# Designing a minibinder against a DUF4913 domain-containing protein

The target is a DUF4913 domain-containing protein from Luteipulveratus halotolerans.

Target sequence: MLRTQESGTELAPDGRLLRFGSVEEFVTDFVLPVWGHDRSNREIRWCLQWWEHPGAQVRLEVLWAAFEHMRLEPAPAMDVWFRDHLVPAMDWLTREAGPFHGCSQTLHKDPQAWSAEPAPGDYFETFPSENEQLRSAAAEGA

Starting binder: SDYELLFEKYGDSFEEIYEAGQELHKDAKTKEDIEKIFSTVSSKADKYGLTFDDAFLIIPMLFVPQ

Co-folded model of the target and the binder:
Amino acid sequence: MLRTQESGTELAPDGRLLRFGSVEEFVTDFVLPVWGHDRSNREIRWCLQWWEHPGAQVRLEVLWAAFEHMRLEPAPAMDVWFRDHLVPAMDWLTREAGPFHGCSQTLHKDPQAWSAEPAPGDYFETFPSENEQLRSAAAEGA
Amino acid sequence: SDYELLFEKYGDSFEEIYEAGQELHKDAKTKEDIEKIFSTVSSKADKYGLTFDDAFLIIPMLFVPQ
């Protein structure tokens, strides 16, 4: 899971100030007012504590990042962002069997993490990786 | 306000976009209705040279009373 709330998000590519200072501001001030589907439809799911769902948090963070990048373009990019980013993200998030399945306007249920058994022995070949290097650097700086 | 800023910057062009958006929002109920609002605001904004940033400000104004 990305730790976007603690480390912050990528600023605008050219170093301009963000339009929204956080994914929460973006969601609260734009997404929720605009996505105005009839909330009585039980097939559309949302959660008051959306940030407690790692998949939802990541998806909305990516949506916000795309907005902050694309807003540098001329006005037609707004429709492209809506069609190619907002609609797919919100359709995915709010589907009945989605990340908010057990939630409602009044009830949050913590998501369960999926797990896996480890593969046998050296089933997968391992290559040098950037994560390995970053882990080493963090241990030395600690 | 965002209304005052956009009117100062774009004048009647802004008001045309806003009024078109308001008319579309009046009976909007479906995702397709919202898509029409976005496409209409985007197209008119392009016609009058608004940026994405400025056109984007118009959208929440339609959904949240000023």

All structures and binding outcomes here are computed predictions, not laboratory measurements.

## Design 1: S42A

With S42A, the binder is predicted to bind about as well as before. Ser42, in its third helix, hydrogen-bonds to the backbone of target Ala75 and leans on Asp79. Alanine gives up both and touches target Met78 instead, so the hydroxyl seems dispensable. The starting binder remains the baseline.

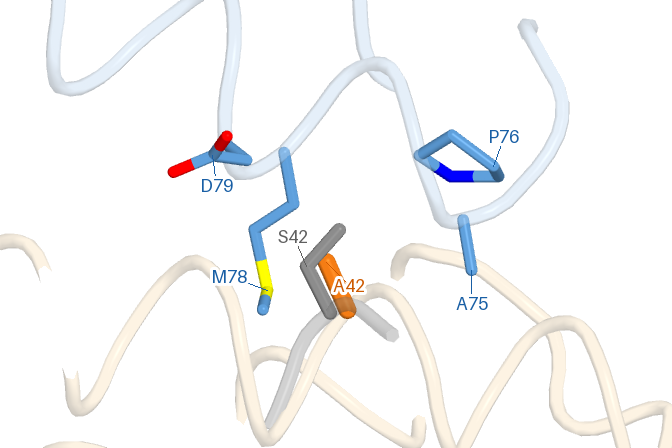
S42A near target Ala75, Met78 and Asp79, with the old side chain gray, the new one orange and target residues blue. Each close-up shows one of several predicted models, with close polar atoms joined by dashes; the text follows the consensus of the predictions, so the two can differ.

## Design 2: K31R and I59L

This variant's predicted binding is weaker than the baseline's. Binder Lys31 lies against target Trp35 and forms a salt bridge with Asp91, while binder Ile59, in the fourth helix, meets target Phe30 and Met78. Both changes are conservative, yet the variant finds no reliable placement, and neither can be blamed individually.

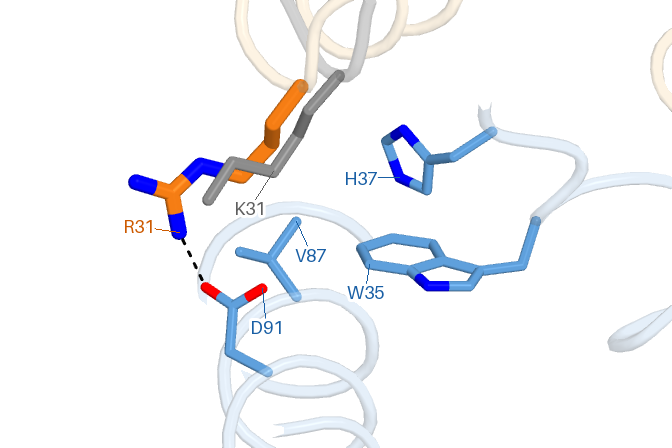
K31R beside target Trp35 and Asp91.

## Design 3: F52M and F63I

The prediction for this pair: no real difference. Binder Phe52 nestles among target Phe67, Met70, Arg71, Ala77, Met78 and Trp81. Methionine keeps Met78 but otherwise shifts to Glu73, Pro74 and Ala75, perhaps because it is flexible enough to settle elsewhere. Binder Ile63 preserves the phenylalanine's contacts with target Pro33 and Val34. Neither change is kept.

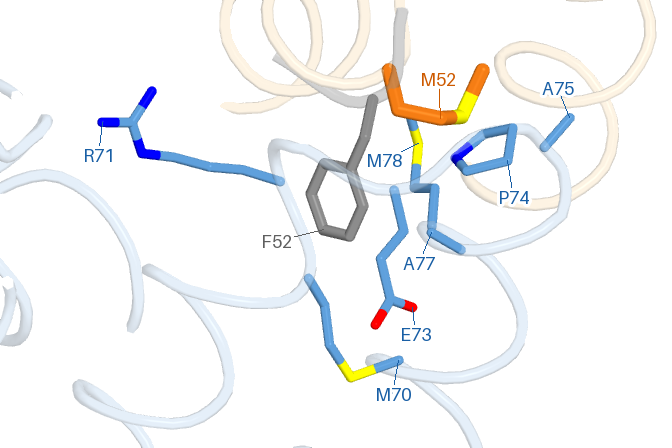
F52M among target Met70, Arg71, Pro74 and Met78.

## Design 4: T51I

The T51I substitution enhances predicted affinity. In the loop before the binder's fourth helix, Thr51 only grazes target Ala75, whereas isoleucine rests against Leu72 and Glu73. Backbone hydrogen bonds also appear from binder Leu50 to target Ala75 and from binder Asp53 to target Arg71. The larger nonpolar side chain probably helps seat the two loops together. This becomes the baseline.

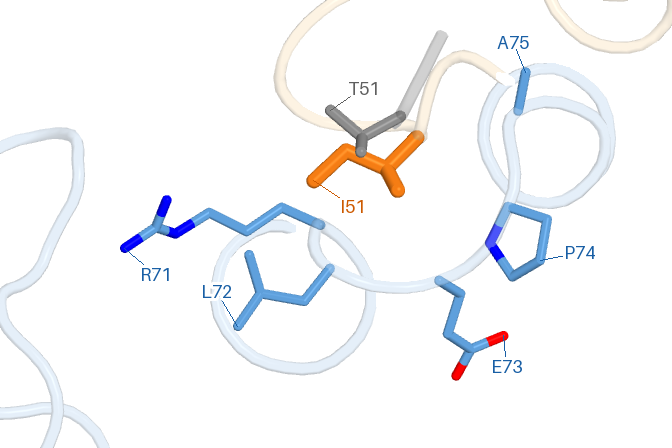
T51I alongside target residues Arg71 to Ala75.

## Design 5: M61I

With M61I, the binder ends up binding worse in the prediction. Neither side chain at this fourth-helix position has a lasting target contact, so the effect is presumably indirect. Binder Ser42 moves its hydrogen bond from the backbone of target Ala75 to that of Asp79, and binder Phe56 loses target Trp81. The baseline stays.

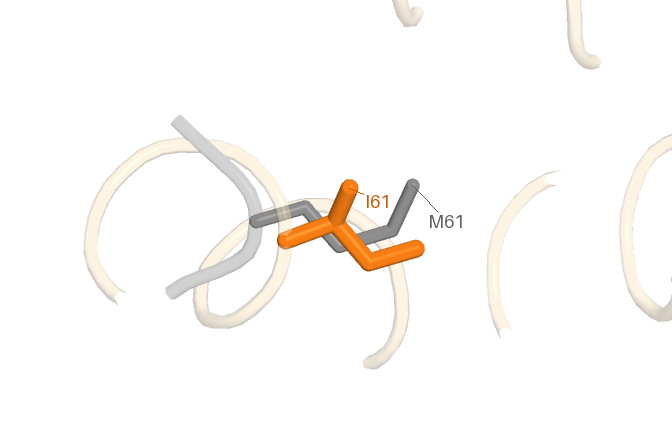
M61I, with no target residue close enough to be drawn.

## Design 6: I59L and V64T

Here the computed binding is weaker than the baseline's. Binder Leu59 keeps target Phe30 and Met78 but loses the isoleucine's contact with Val34, and binder Phe38 loses target Met78. Binder residue 64 merely brushes target Pro33 either way. I59L has now appeared in two weaker designs, which suggests that isoleucine's branching fits better, though the change is never tested alone.

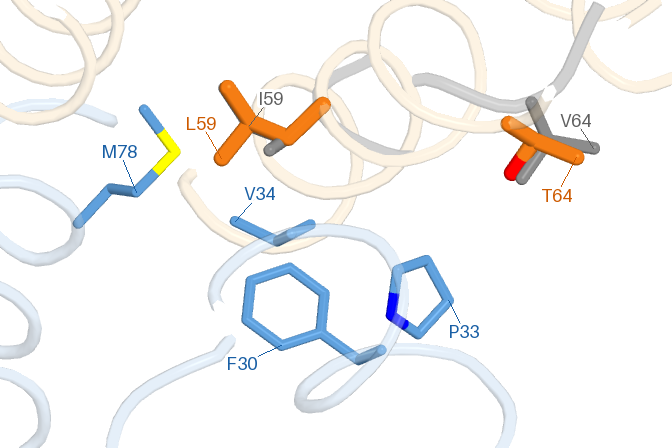
I59L and V64T near target Phe30, Pro33, Val34 and Met78.

## Design 7: S42I and D53I

The predicted verdict: far worse. Binder Asp53 forms salt bridges with target Arg19 and Arg71, which isoleucine cannot do. The other isoleucine replaces the small binder Ser42 beside target Ala75 and Asp79. No dependable binding mode emerges, and lost charge pairing, crowding or both could be responsible.

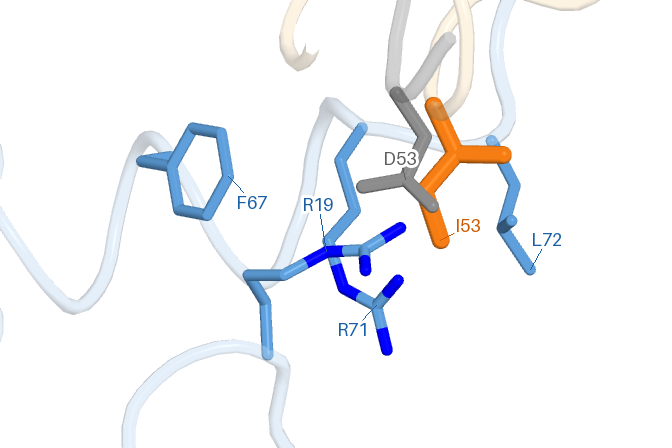
D53I near target Arg19 and Arg71, with the variant laid onto the earlier design's pose.

## Design 8: S13E

The S13E substitution reduces predicted affinity. Neither serine nor glutamate, in the binder's second helix, holds a contact with the target. Binder Leu57 gains one with target Arg19, but that does not explain the decline.

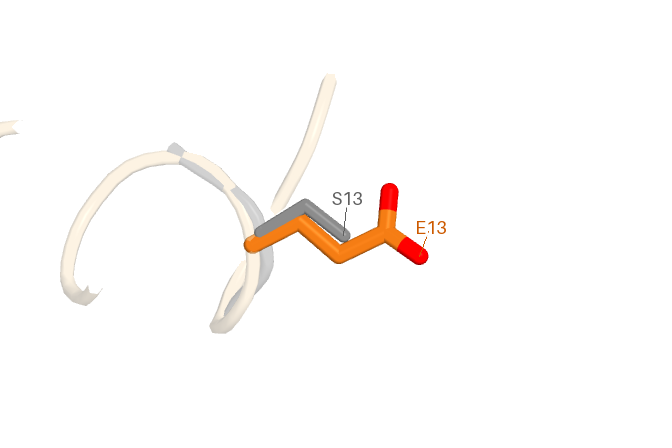
S13E, with no target residue near enough to show.

## Design 9: K31Q

K31Q leaves the binder's modelled binding about where it was. Glutamine still lies against target Trp35 but gives up the salt bridge to Asp91, and binder Ile34 loses target His37. The salt bridge apparently contributes little, as is common for charge pairs exposed to water. Lys31 stays.

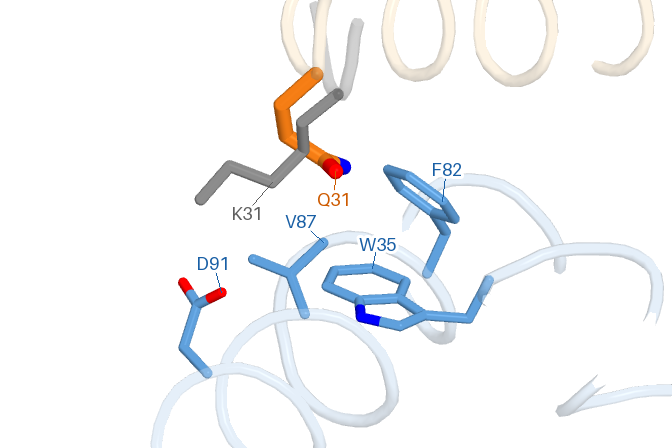
K31Q beside target Trp35 and Asp91.

## Design 10: P60R and M61I

This variant's predicted binding is far stronger than the baseline's. Binder Pro60 touches target Phe30, whereas arginine sits near target Arg19, a pairing of like charges that hardly explains the gain. Binder Ile61 again has no lasting target contact. Binder Phe56 gains target Arg19 and loses Trp81, while Ser42 switches to the target's Asp79 backbone.

Since M61I alone was weaker, the improvement points to P60R, at least alongside Ile61. Proline lacks the amide hydrogen that a helix needs for regular hydrogen bonding, so removing it may relax the binder's fourth helix. Both changes enter the baseline.

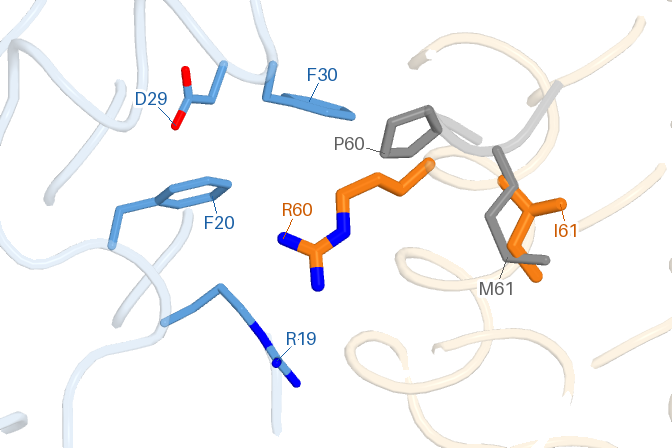
P60R and M61I, with target Arg19, Phe20, Asp29 and Phe30.

## Design 11: I34N and F38T

The call on predicted binding: far worse. From the binder's third helix, Ile34 and Phe38 together cover target Val34, Met78 and Phe82. Asn34 only skims target Val34 and His37, and Thr38 retains just Phe82. Polar replacements probably leave this greasy patch poorly covered, though their separate costs are unknown.

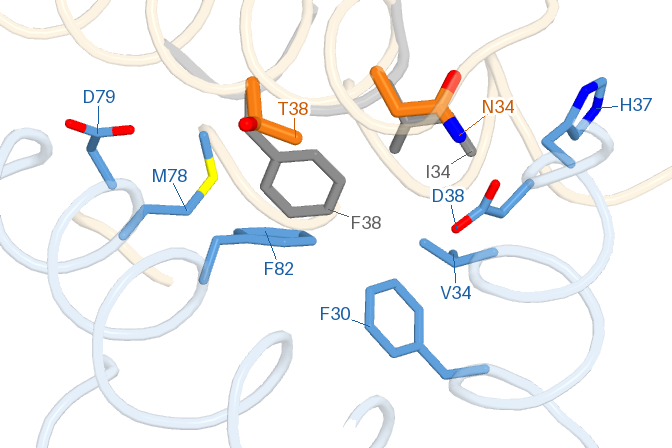
I34N and F38T facing target Val34, His37, Met78 and Phe82.

## Design 12: V41I and S42K

These substitutions sharply reduce predicted affinity, leaving no well-defined complex. In the baseline, binder Val41 touches target Met78 and binder Ser42 sits against target Asp79. Lysine might seem a natural partner for that aspartate, but both changes add bulk. Together with designs 1 and 7, this hints at limited room around position 42, although neither large residue is tested alone.

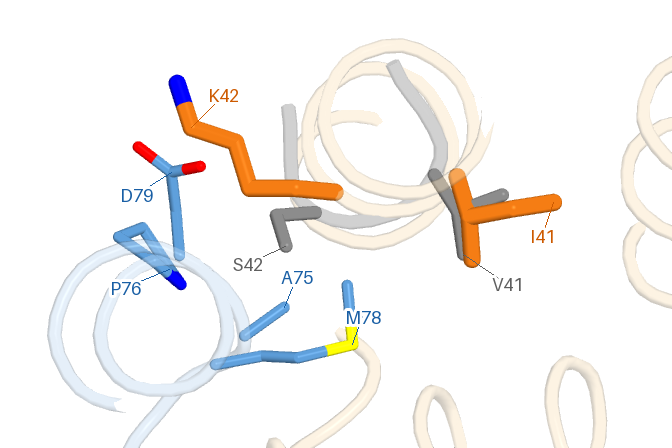
V41I and S42K near target Ala75, Pro76, Met78 and Asp79.

## Design 13: D53E

With D53E, the binder is expected to bind worse. Glutamate keeps the salt bridges to target Arg19 and Arg71 and the backbone bond to Arg71. However, binder Phe56 loses target Arg19, and Ser42 returns to the target's Ala75 backbone. The extra methylene may nudge the interface, so charge alone seems insufficient. Asp53 stays.

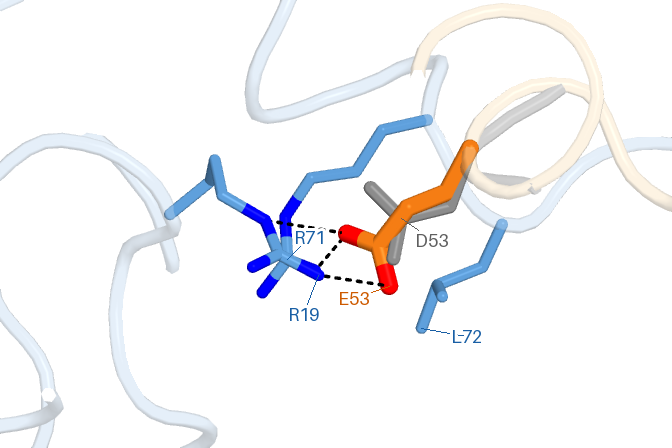
D53E with target Arg19, Arg71 and Leu72.

## Design 14: F52L

Binding of the F52L variant is predicted to be far weaker than the baseline's. Binder Phe52 fills the target pocket around Phe67, Met70 and Trp81 while its backbone hydrogen-bonds to Glu73. With leucine, the binder cannot be placed with any certainty. Methionine was tolerated in an earlier background, alongside F63I, so reach and shape may matter more than aromaticity.

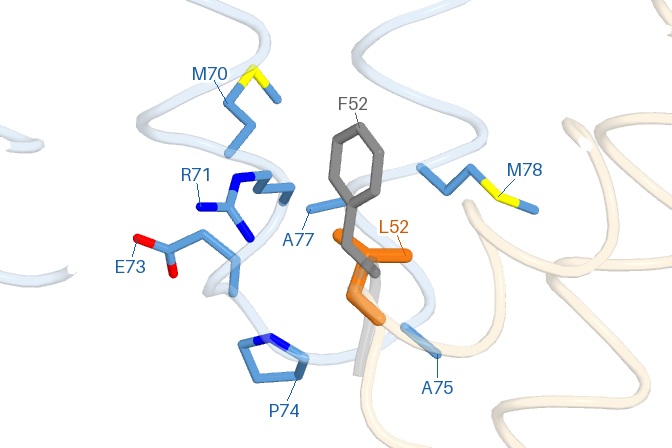
F52L among target Met70, Arg71, Ala77 and Met78.

## Design 15: F52H and F63D

The computed outcome: far worse, with no trustworthy arrangement of the two chains. Histidine offers a smaller, more polar ring to the pocket that binder Phe52 occupies. Aspartate puts a charge where binder Phe63 lies against target Val34 and His37. Either could spoil nonpolar packing.

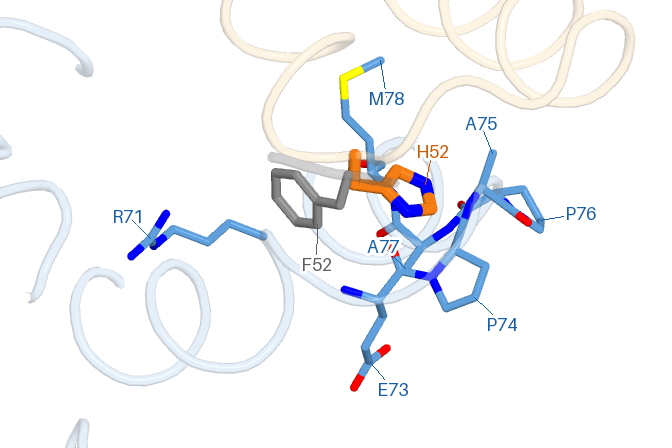
F52H near target Arg71, Glu73, Ala77 and Met78.

## Design 16: H25Y

The H25Y substitution is neutral for predicted affinity. Histidine and tyrosine, in the binder's second helix, both rest against target His37, so the larger ring appears to add nothing. His25 stays.

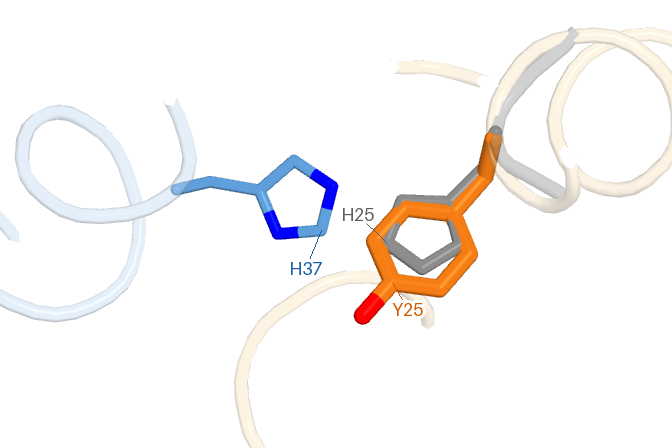
H25Y next to target His37.

## What the target wants

The best binder is design 10, which carries T51I, P60R and M61I and is predicted to bind far better than the starting one.

Final binder: SDYELLFEKYGDSFEEIYEAGQELHKDAKTKEDIEKIFSTVSSKADKYGLIFDDAFLIIRILFVPQ

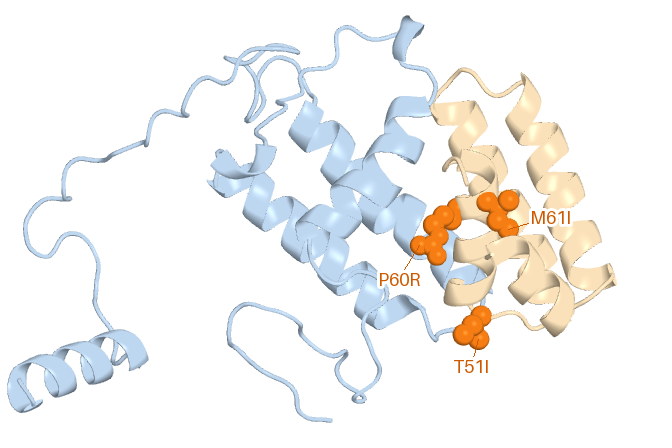
The final complex, with the target pale blue, the binder pale orange and side chains that differ from the start as orange spheres.

The predictions favor a largely nonpolar face on the binder's third and fourth helices. Phe52 fills the pocket by target Phe67, Met70 and Trp81, while binder Ile34, Phe38, Val41, Phe56 and Ile59 cover target Phe30, Val34, Met78 and Phe82. Binder position 63 appears to suit a hydrophobic residue too.

Around that core, they favor isoleucine at binder position 51 against target Leu72 and Glu73, a short aspartate at 53 for target Arg19 and Arg71, and arginine over proline at 60, tested only with Ile61. Binder positions 25 and 31 allow some latitude.

They disfavor leucine at binder position 52, glutamate at 13 or 53, and M61I on its own. On the evidence of paired changes, they also argue against polar replacements in the hydrophobic face, added bulk around positions 41 and 42, and leucine at 59.